# Substitutions in a minibinder against a putative pterin-4-alpha-carbinolamine dehydratase

The binder covers a mostly helical surface on a putative pterin-4-alpha-carbinolamine dehydratase from Betaproteobacteria. This surface is a hydrophobic strip with charged residues at either end, and the 88-residue binder meets it with its first two helices and their connecting loop. All structures are computed, and every reported effect comes from a prediction of the interface rather than a measurement.

Target sequence: MTPIDPTTLRTHMLALPEWKLDEEQRAISRHFRFQDFAQAFGFMSQMAIVSEKMDHHPEWFNVYNRVEVRLTTHDANGLTTRDLDWATRADTAFKTAAEAA

Starting binder sequence: SKEKAKEAATKRLYKAIDFIVKMVPKMSDEEVDKVAQQMAKNLVAAVEQEDGVSFSDEFKDKVLDKVKEKLYDKQGKKFISKSKKKKQ

Predicted structure:
């Protein structure tokens, strides 16, 4: 699997303004904050379905109402469209959860 | 077929439950029930969207019971589902 080239990646990142690209351009990360623990785990549950459908899983960490996500494609040693698709789905899921709250 | 789509969606749902339950920390009894309800709701809604299927309210109740069973087991407690209570 071939990682996204840097020029194309910069263009894609314009659509993901809440995600931070690391200096090596091999991973993106975002911090999500929810109203409470149940909402945070609801988000993670939704994204677990997305992950199983895509066969692509994030590196993530939960502390109470926060979820920290890091996306990378290990086999590509960098970022692929699967990472960006997951990030887009996560942003949509977060926006939906925020609106319902 | 619709039947095969629902079978695939159900399999994905239960795999996701097993995956996410592993991440659950220790919780109070009040938190377990609240978290289970939110998890089950979001899991079903997500799988319906991703797999293009629609599940009955009965199936959604079974999912909630399964999530509760798994969460209580993770907390070192026992959960008796509504279906098991009806058999008694």
């Amino acid at each position: 699997m071939t990682p996204i080239d840097p020029t194309t990646l910069r263009t894609h990142m314009l659509a993901l303004p809440e995600w931070k690209l690391d200096e090596e351009q091999r991973a993106i990360s975002r911090h999500f904050r929810f109203q409470d623990f149940a909402q945070a785990f609801g988000f993670m549950s939704q994204m677990a379905i997305v992950s199983e459908k895509m066969d692509h899983h994030p590196e993530w960490f939960n502390v109470y109402n926060r979820v920290e996500v890091r996306l990378t494609t290990h086999d590509a040693n960098g970022l692929t469209t699967r990472d960006l698709d997951w990030a887009t789905r996560a942003d949509t899921a977060f926006k939906t959860a925020a609106e319902a709250a | 077929s619709k039947e095969k789509a629902k079978e695939a969606a159900t399999k994905r749902l239960y795999k996701a439950i097993d995956f996410i339950v592993k991440m659950v920390p220790k919780m109070s009894d009040e938190e377990v029930d609240k978290v289970a309800q939110q998890m089950a709701k979001n899991l079903v809604a997500a799988v319906e969207q991703e797999d293009g299927v629609s599940f009955s309210d009965e199936f959604k109740d079974k999912v909630l019971d399964k999530v509760k069973e798994k969460l209580y087991d993770k907390q070192g407690k026992k959960f008796i589902s509504k279906s098991k209570k009806k058999k008694q």

Each variant is compared with the template, the best design up to that point. All substitutions are in the binder, and target residues are identified as such.

## Phe19 to Lys and Ile20 to Met

In helix 1, Phe19 rests against target His57 and Trp60, and Ile20 against target Phe41, Met44 and Trp60. The predicted result of Phe19 to Lys with Ile20 to Met is that binding improves, and this variant becomes the template.

Lys19 only grazes target His57, while Met20 lies across target Phe41, Met44, Ser45 and Ala48. Flexible methionine may fit this helical face well enough to outweigh several lost contacts, although neither substitution is tested alone.

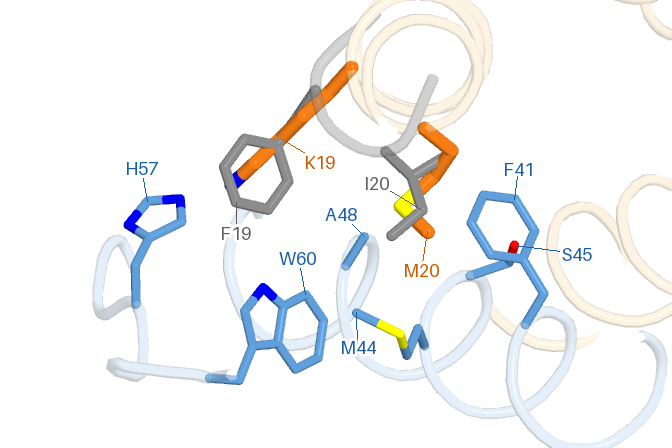
Ile20 to Met and Phe19 to Lys, with old side chains gray, new ones orange, and target Phe41, Met44, Ser45, Ala48, His57 and Trp60 blue. Each close-up shows one of several predicted models, with close polar atoms joined by dashes; a bond that most other predictions lack is treated as absent in the text.

## Pro25 to Asp and Glu50 to Asp

Loop residue Pro25 touches target Phe37. Glu50, in helix 2, contacts target Ile49 and Lys53 and forms a salt bridge with target Arg89. With aspartate at both positions, modelled affinity moves downward.

Asp25 has no stable partner, and Asp50 keeps the bridge but loses target Ile49. Reduced nonpolar contact at both ends of the strip is a plausible cause.

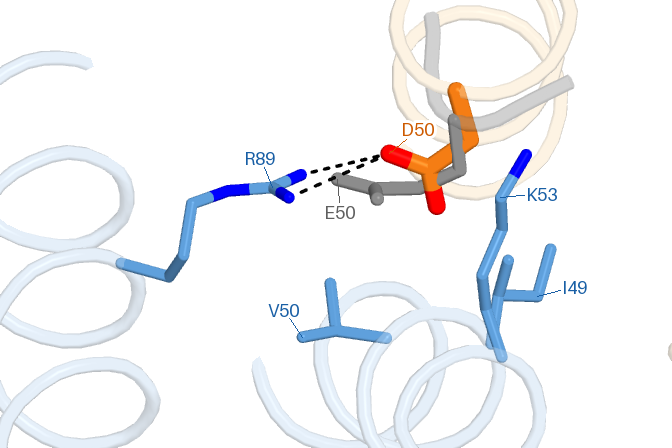
Glu50 to Asp beside target Ile49, Val50, Lys53 and Arg89.

## Asn42 to Gln and Glu50 to Ala

Asn42, in helix 2, hydrogen-bonds to the backbone of target Gly42, while Glu50 pairs with target Arg89. The binder with Gln42 and Ala50 is expected to bind far less avidly than the template.

Gln42 bonds instead to target Gln46 and the backbone of target Phe43. Ala50 loses the salt bridge, and Lys15 separates from target Glu52. The longer amide may shift the binder, with the missing charge pairs possibly adding to the cost.

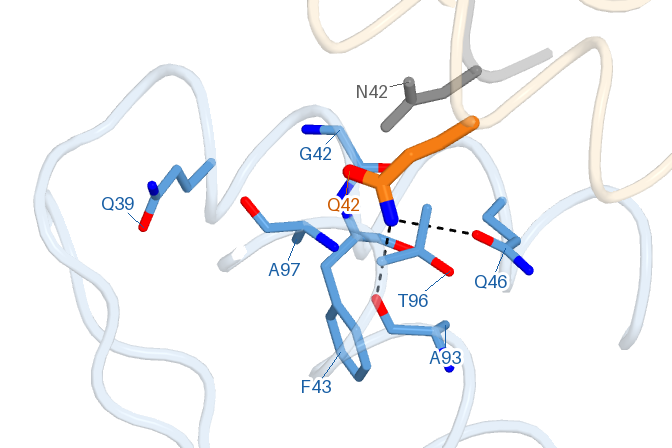
Asn42 to Gln among target Gly42, Phe43, Gln46 and Ala97.

## Leu13 to Met and Met20 to His

In helix 1, Leu13 brushes target Ile49, and Met20 spans the patch around target Phe41 and Met44. For Met13 with His20, the prediction is that binding deteriorates sharply.

Met13 remains marginal, while His20 retains only target Ala48. A rigid, polar ring probably suits this hydrophobic patch poorly.

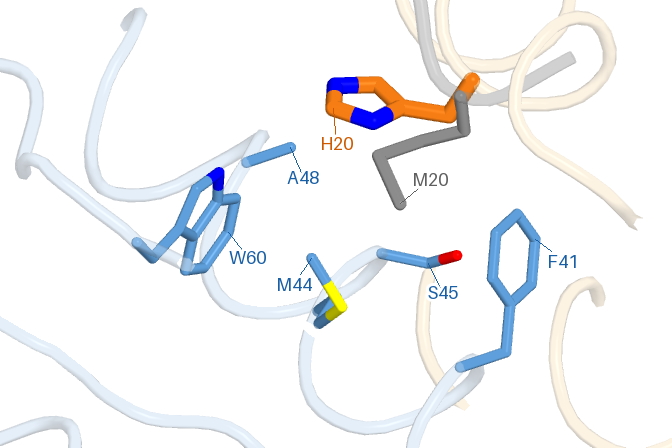
Met20 to His with target Phe41, Met44, Ser45, Ala48 and Trp60.

## Leu13 to Lys and Asp51 to Gln

Leu13 lies at the edge of target Ile49, and Asp51, in helix 2, forms a salt bridge with target Lys53. Under substitution to Lys13 and Gln51, computed affinity falls steeply.

The binder cannot be placed reliably, so its new contacts are unknown. Both substitutions make it more positive near target Lys53, which may be unfavorable.

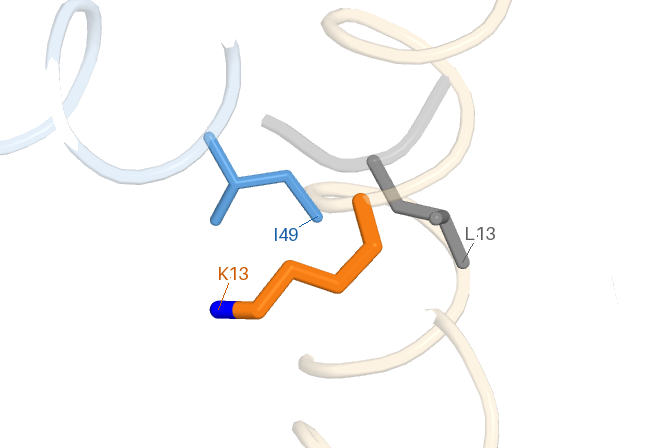
Leu13 to Lys near target Ile49.

## Val35 to Ile and Met39 to Arg

In helix 2, Val35 sits against target Phe37, Ala38 and Phe41, and Met39 also meets target Phe41. With Ile35 and Arg39, the binder is predicted to bind much less avidly than the template.

No dependable arrangement of the complex emerges. Burying a charge beside target Phe41 is a likely penalty, and the larger isoleucine could add crowding.

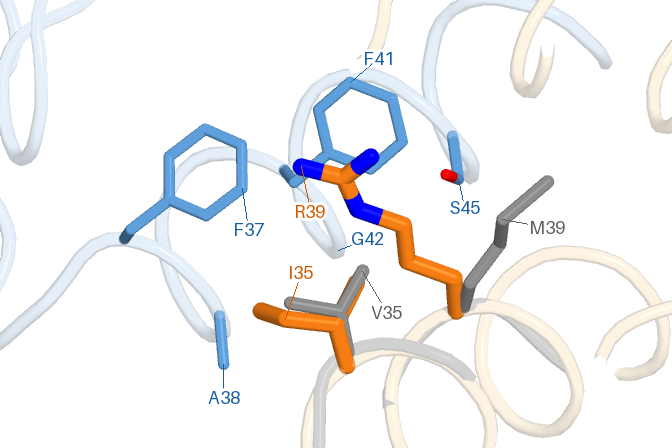
Val35 to Ile and Met39 to Arg, overlaid on the template's pose, with target Phe37, Ala38 and Phe41.

## Arg12 to Ile and Glu50 to Ala

Arg12, in helix 1, contacts target Ile49, Glu52 and the like-charged Lys53, while Glu50 bridges to target Arg89. The computed result for Ile12 with Ala50 is that binding holds about steady, so the template is retained.

Ile12 still touches target Glu52 and Lys53, and Ala50 touches only the latter. Relief of repulsion may offset the lost bridge, or that bridge may contribute little.

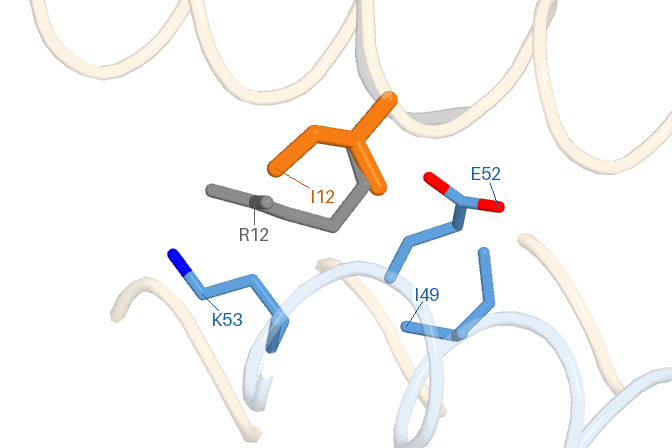
Arg12 to Ile beside target Ile49, Glu52 and Lys53.

## Met39 to Ala and Ala46 to Gly

Along helix 2, Met39 contacts target Phe41, and Ala46 contacts target Gln46 and Ile49. Under substitution to Ala39 and Gly46, predicted affinity moves upward, and this variant becomes the template.

Ala39 still reaches target Phe41, Gly46 makes only slight contact, and Asn42 now lies against target Gln46. Smaller residues may let the two helices settle together more comfortably, though the gain cannot be assigned to either substitution.

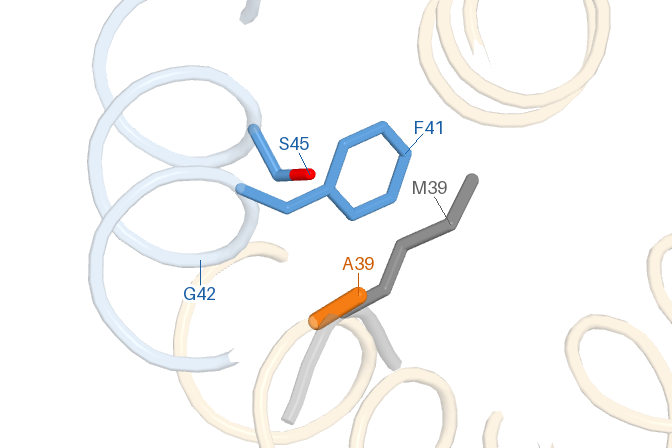
Met39 to Ala facing target Phe41, Gly42 and Ser45.

## Lys15 to Gln and Gln38 to His

Lys15, in helix 1, forms a salt bridge with target Glu52, and Gln38, in helix 2, hydrogen-bonds to target Gln39. The binder with Gln15 and His38 is expected to bind far less avidly than the template.

Gln15 makes no persistent contact, and His38 stays against target Ala38 and Gln39 without the hydrogen bond. Losing a polar anchor on each helix probably accounts for the decline.

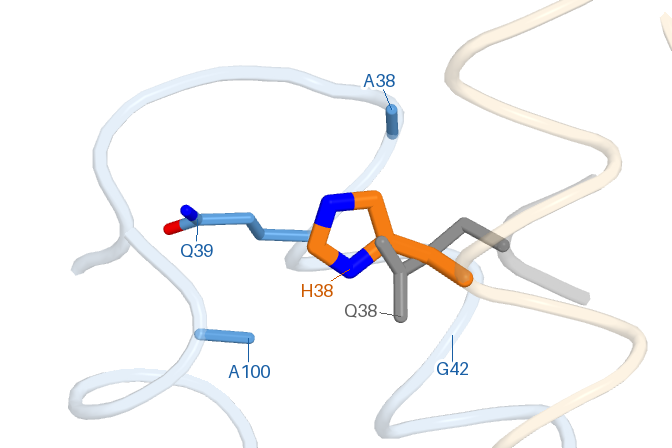
Gln38 to His with target Ala38, Gln39, Gly42 and Ala100.

## Lys15 to Arg and Asp73 to Lys

Lys15 pairs with target Glu52, whereas Asp73, in helix 3, has no regular target partner. For Arg15 with Lys73, the prediction is that binding is essentially unchanged, and the template stays.

Arg15 preserves the salt bridge, and Lys73 remains off the interface. Either basic side chain appears adequate at position 15.

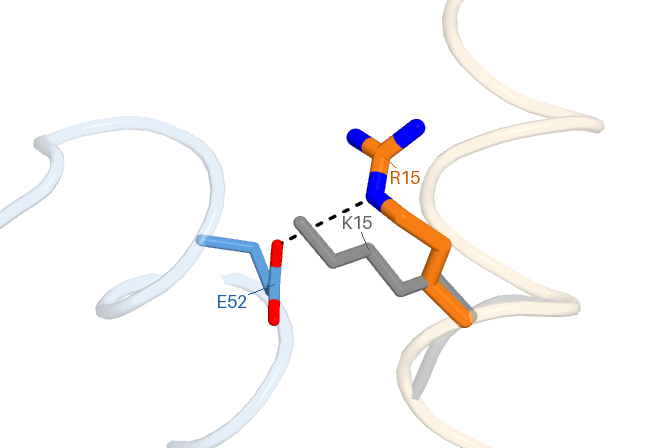
Lys15 to Arg opposite target Glu52.

## Lys2 to Glu and Asp51 to Gln

Lys2, early in helix 1, makes no lasting target contact, while Asp51 pairs with target Lys53. Under substitution to Glu2 and Gln51, modelled affinity declines.

Glu2 is likewise unengaged, and Gln51 touches target Lys53 without a salt bridge. That loss is the likelier cause, despite a new hydrogen bond from Gln49 to target Gln46.

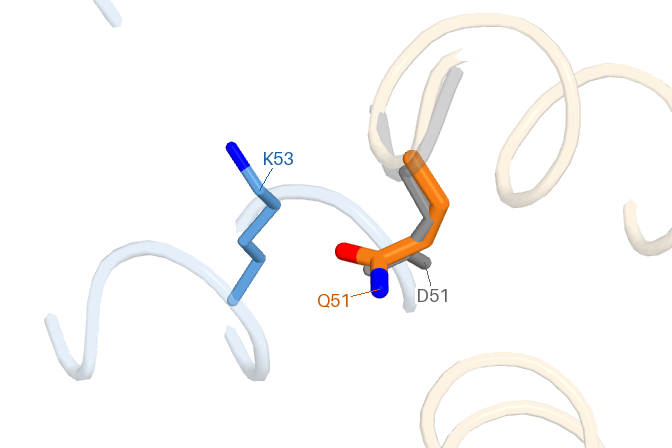
Asp51 to Gln beside target Lys53.

## Val47 to Ala and Phe59 to Glu

Val47, in helix 2, rests on target Ile49, and Phe59, in helix 3, lies outside the interface. The binder with Ala47 and Glu59 is predicted to bind about as avidly as the template, which is kept.

Ala47 scarcely reaches target Ile49, and Glu59 finds no target partner. Leu13 now meets target Ile49 and Gln49 bonds to target Gln46, which may compensate.

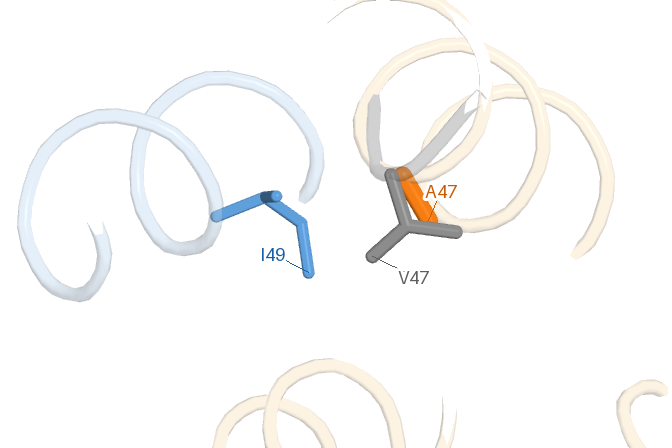
Val47 to Ala next to target Ile49.

## Pro25 to Gly and Asp51 to Asn

Pro25 contacts target Phe37, and Asp51 bridges to target Lys53. The computed result for Gly25 with Asn51 is that binding deteriorates greatly.

The binder's position becomes uncertain. Glycine may loosen the loop while asparagine removes a charge pair, disturbing both ends of the interface.

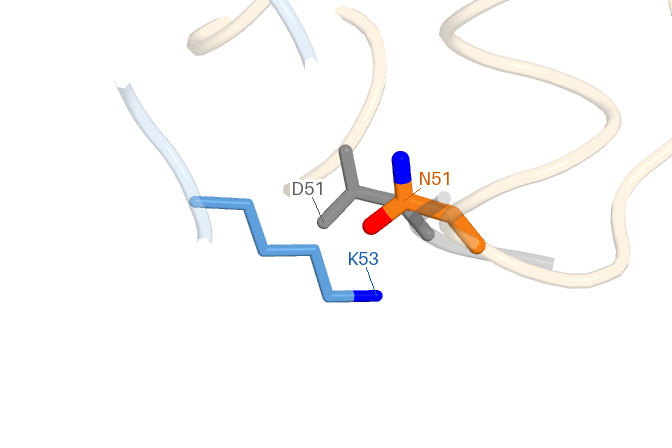
Asp51 to Asn with target Lys53.

## Arg12 to Leu and Val47 to Ala

Arg12 lies against target Ile49, Glu52 and Lys53, and Val47 shares target Ile49. Under substitution to Leu12 and Ala47, predicted affinity hardly moves, and the template stands.

Leu12 keeps target Glu52 and Lys53, Ala47 only skims target Ile49, and Ala16 gains target Ala48. Removing a repulsive charge may balance the thinner packing.

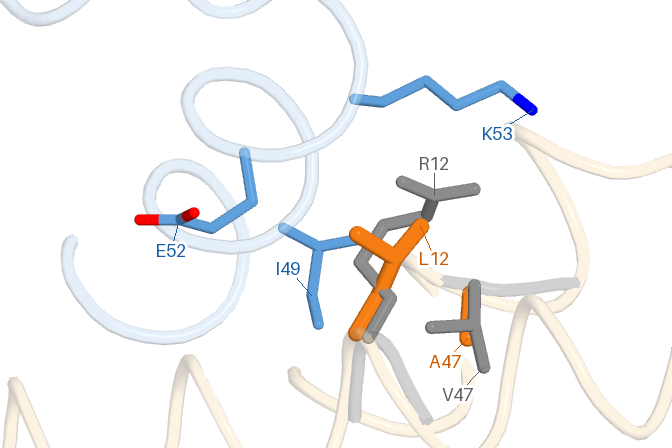
Arg12 to Leu and Val47 to Ala around target Ile49, Glu52 and Lys53.

## Ala39 to Asn and Asn42 to Val

Ala39 touches target Phe41, while Asn42 bonds to the backbone of target Gly42 and contacts target Gln46. With Asn39 and Val42, the binder is expected to bind much less avidly than the template.

The modelled complex is too uncertain to supply contacts. Valine's side chain cannot hydrogen-bond, and Asn39 brings a polar group to an aromatic surface, so either could be responsible.

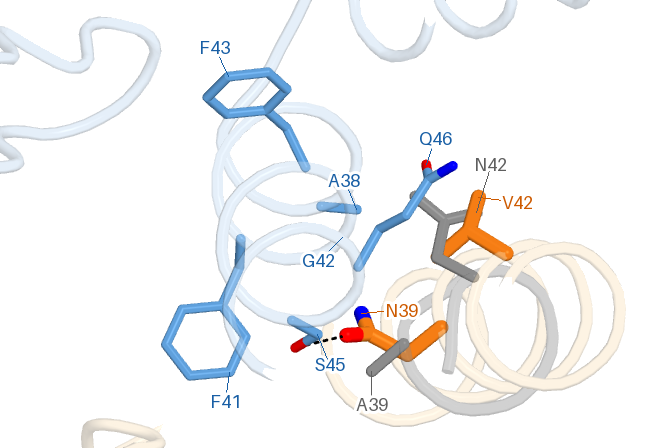
Asn42 to Val and Ala39 to Asn near target Phe41, Gly42 and Gln46.

## Lys34 to Arg and Ala39 to Arg

Lys34, in helix 2, pairs with target Asp36 and touches target Ala38, and Ala39 adjoins target Phe41. With arginine at both positions, the prediction is that binding deteriorates severely.

No reliable binding mode appears. Because Arg34 conserves the charge, suspicion falls mainly on the bulky, charged Arg39.

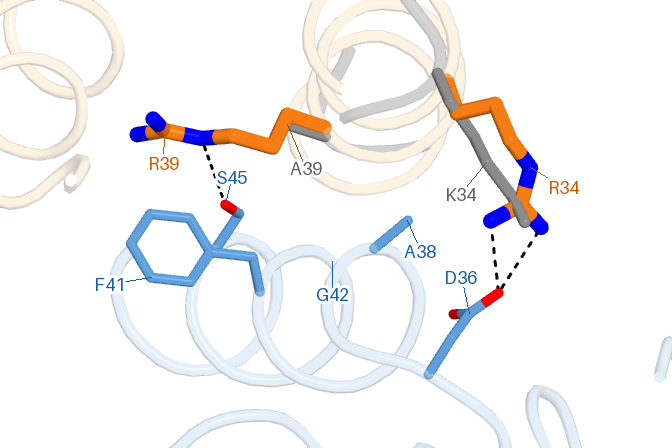
Ala39 to Arg and Lys34 to Arg with target Asp36, Ala38 and Phe41.

## Gln38 to Ser and Ala39 to Lys

Gln38 hydrogen-bonds to target Gln39, next to the contact between Ala39 and target Phe41. Under substitution to Ser38 and Lys39, computed affinity drops sharply.

The binder's placement is again unresolved. Serine may be too short for the hydrogen bond, and lysine probably carries charge into a close, nonpolar site.

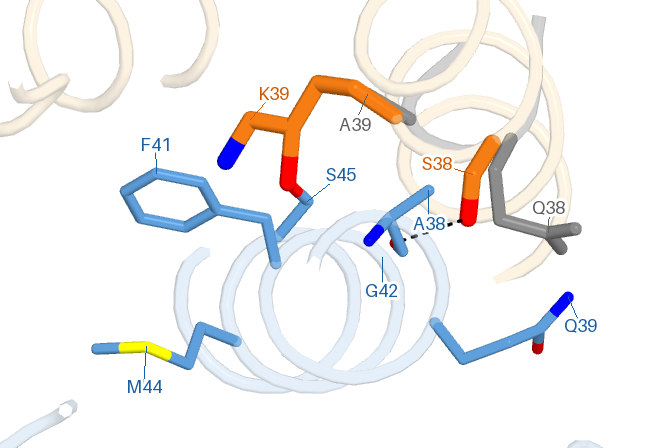
Gln38 to Ser and Ala39 to Lys facing target Ala38, Gln39 and Phe41.

## Ile17 to Met and Val47 to Ala

Ile17, in helix 1, has no consistent target contact, while Val47 meets target Ile49. The binder with Met17 and Ala47 is predicted to bind roughly as avidly as the template, and it is not carried forward.

Met17 stays off the interface. As Ala47 recedes from target Ile49, Leu13 makes contact there, suggesting that neighbors can cover for the smaller side chain.

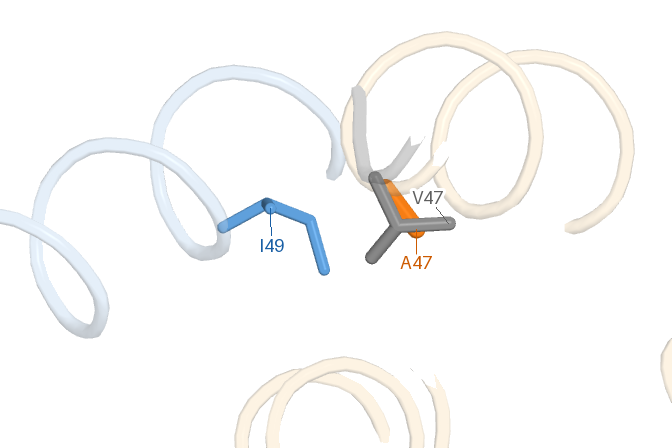
Val47 to Ala alongside target Ile49.

## The resulting design and the target's preferences

The best design carries Phe19 to Lys, Ile20 to Met, Met39 to Ala and Ala46 to Gly. Its predicted binding exceeds that of the starting binder, and its interface is modelled with confidence. In this complex, Lys19 joins Lys15 in forming a salt bridge with target Glu52.

Final binder sequence: SKEKAKEAATKRLYKAIDKMVKMVPKMSDEEVDKVAQQAAKNLVAGVEQEDGVSFSDEFKDKVLDKVKEKLYDKQGKKFISKSKKKKQ

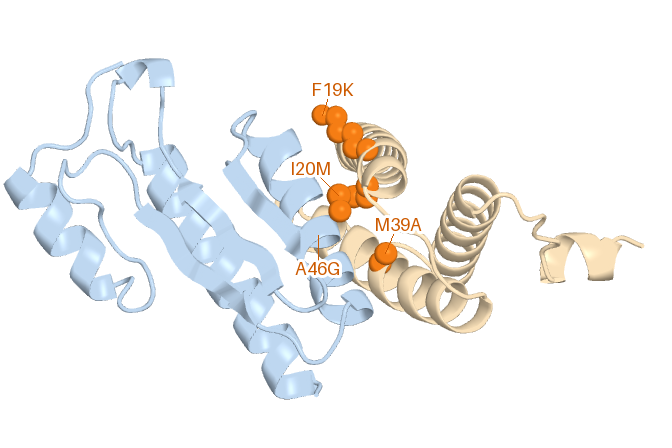
The whole final complex, with the target pale blue, the binder pale orange, and side chains that differ from the start as orange spheres.

The predictions favor nonpolar side chains along the hydrophobic strip: a flexible methionine at position 20 over target Phe41 and Met44, Pro25 and Val35 against target Phe37, and Leu43 on target Ile49. Where helix 2 runs close to the target, they favor the small pair Ala39 and Gly46.

Around this core, they favor complementary charges, with a basic residue at position 15 for target Glu52 and an acidic one at position 51 for target Lys53. The amides Gln38 and Asn42 supply hydrogen bonds. Positions 12 and 47 appear tolerant of the nonpolar replacements tried, and the evidence on Glu50 is mixed.

The predictions disfavor charged or polar residues at position 39, histidine at position 20, replacement of Pro25, Gln38 or Asn42, and loss of charge at position 15 or 51. Because substitutions are tested in pairs, each single-position preference remains an inference.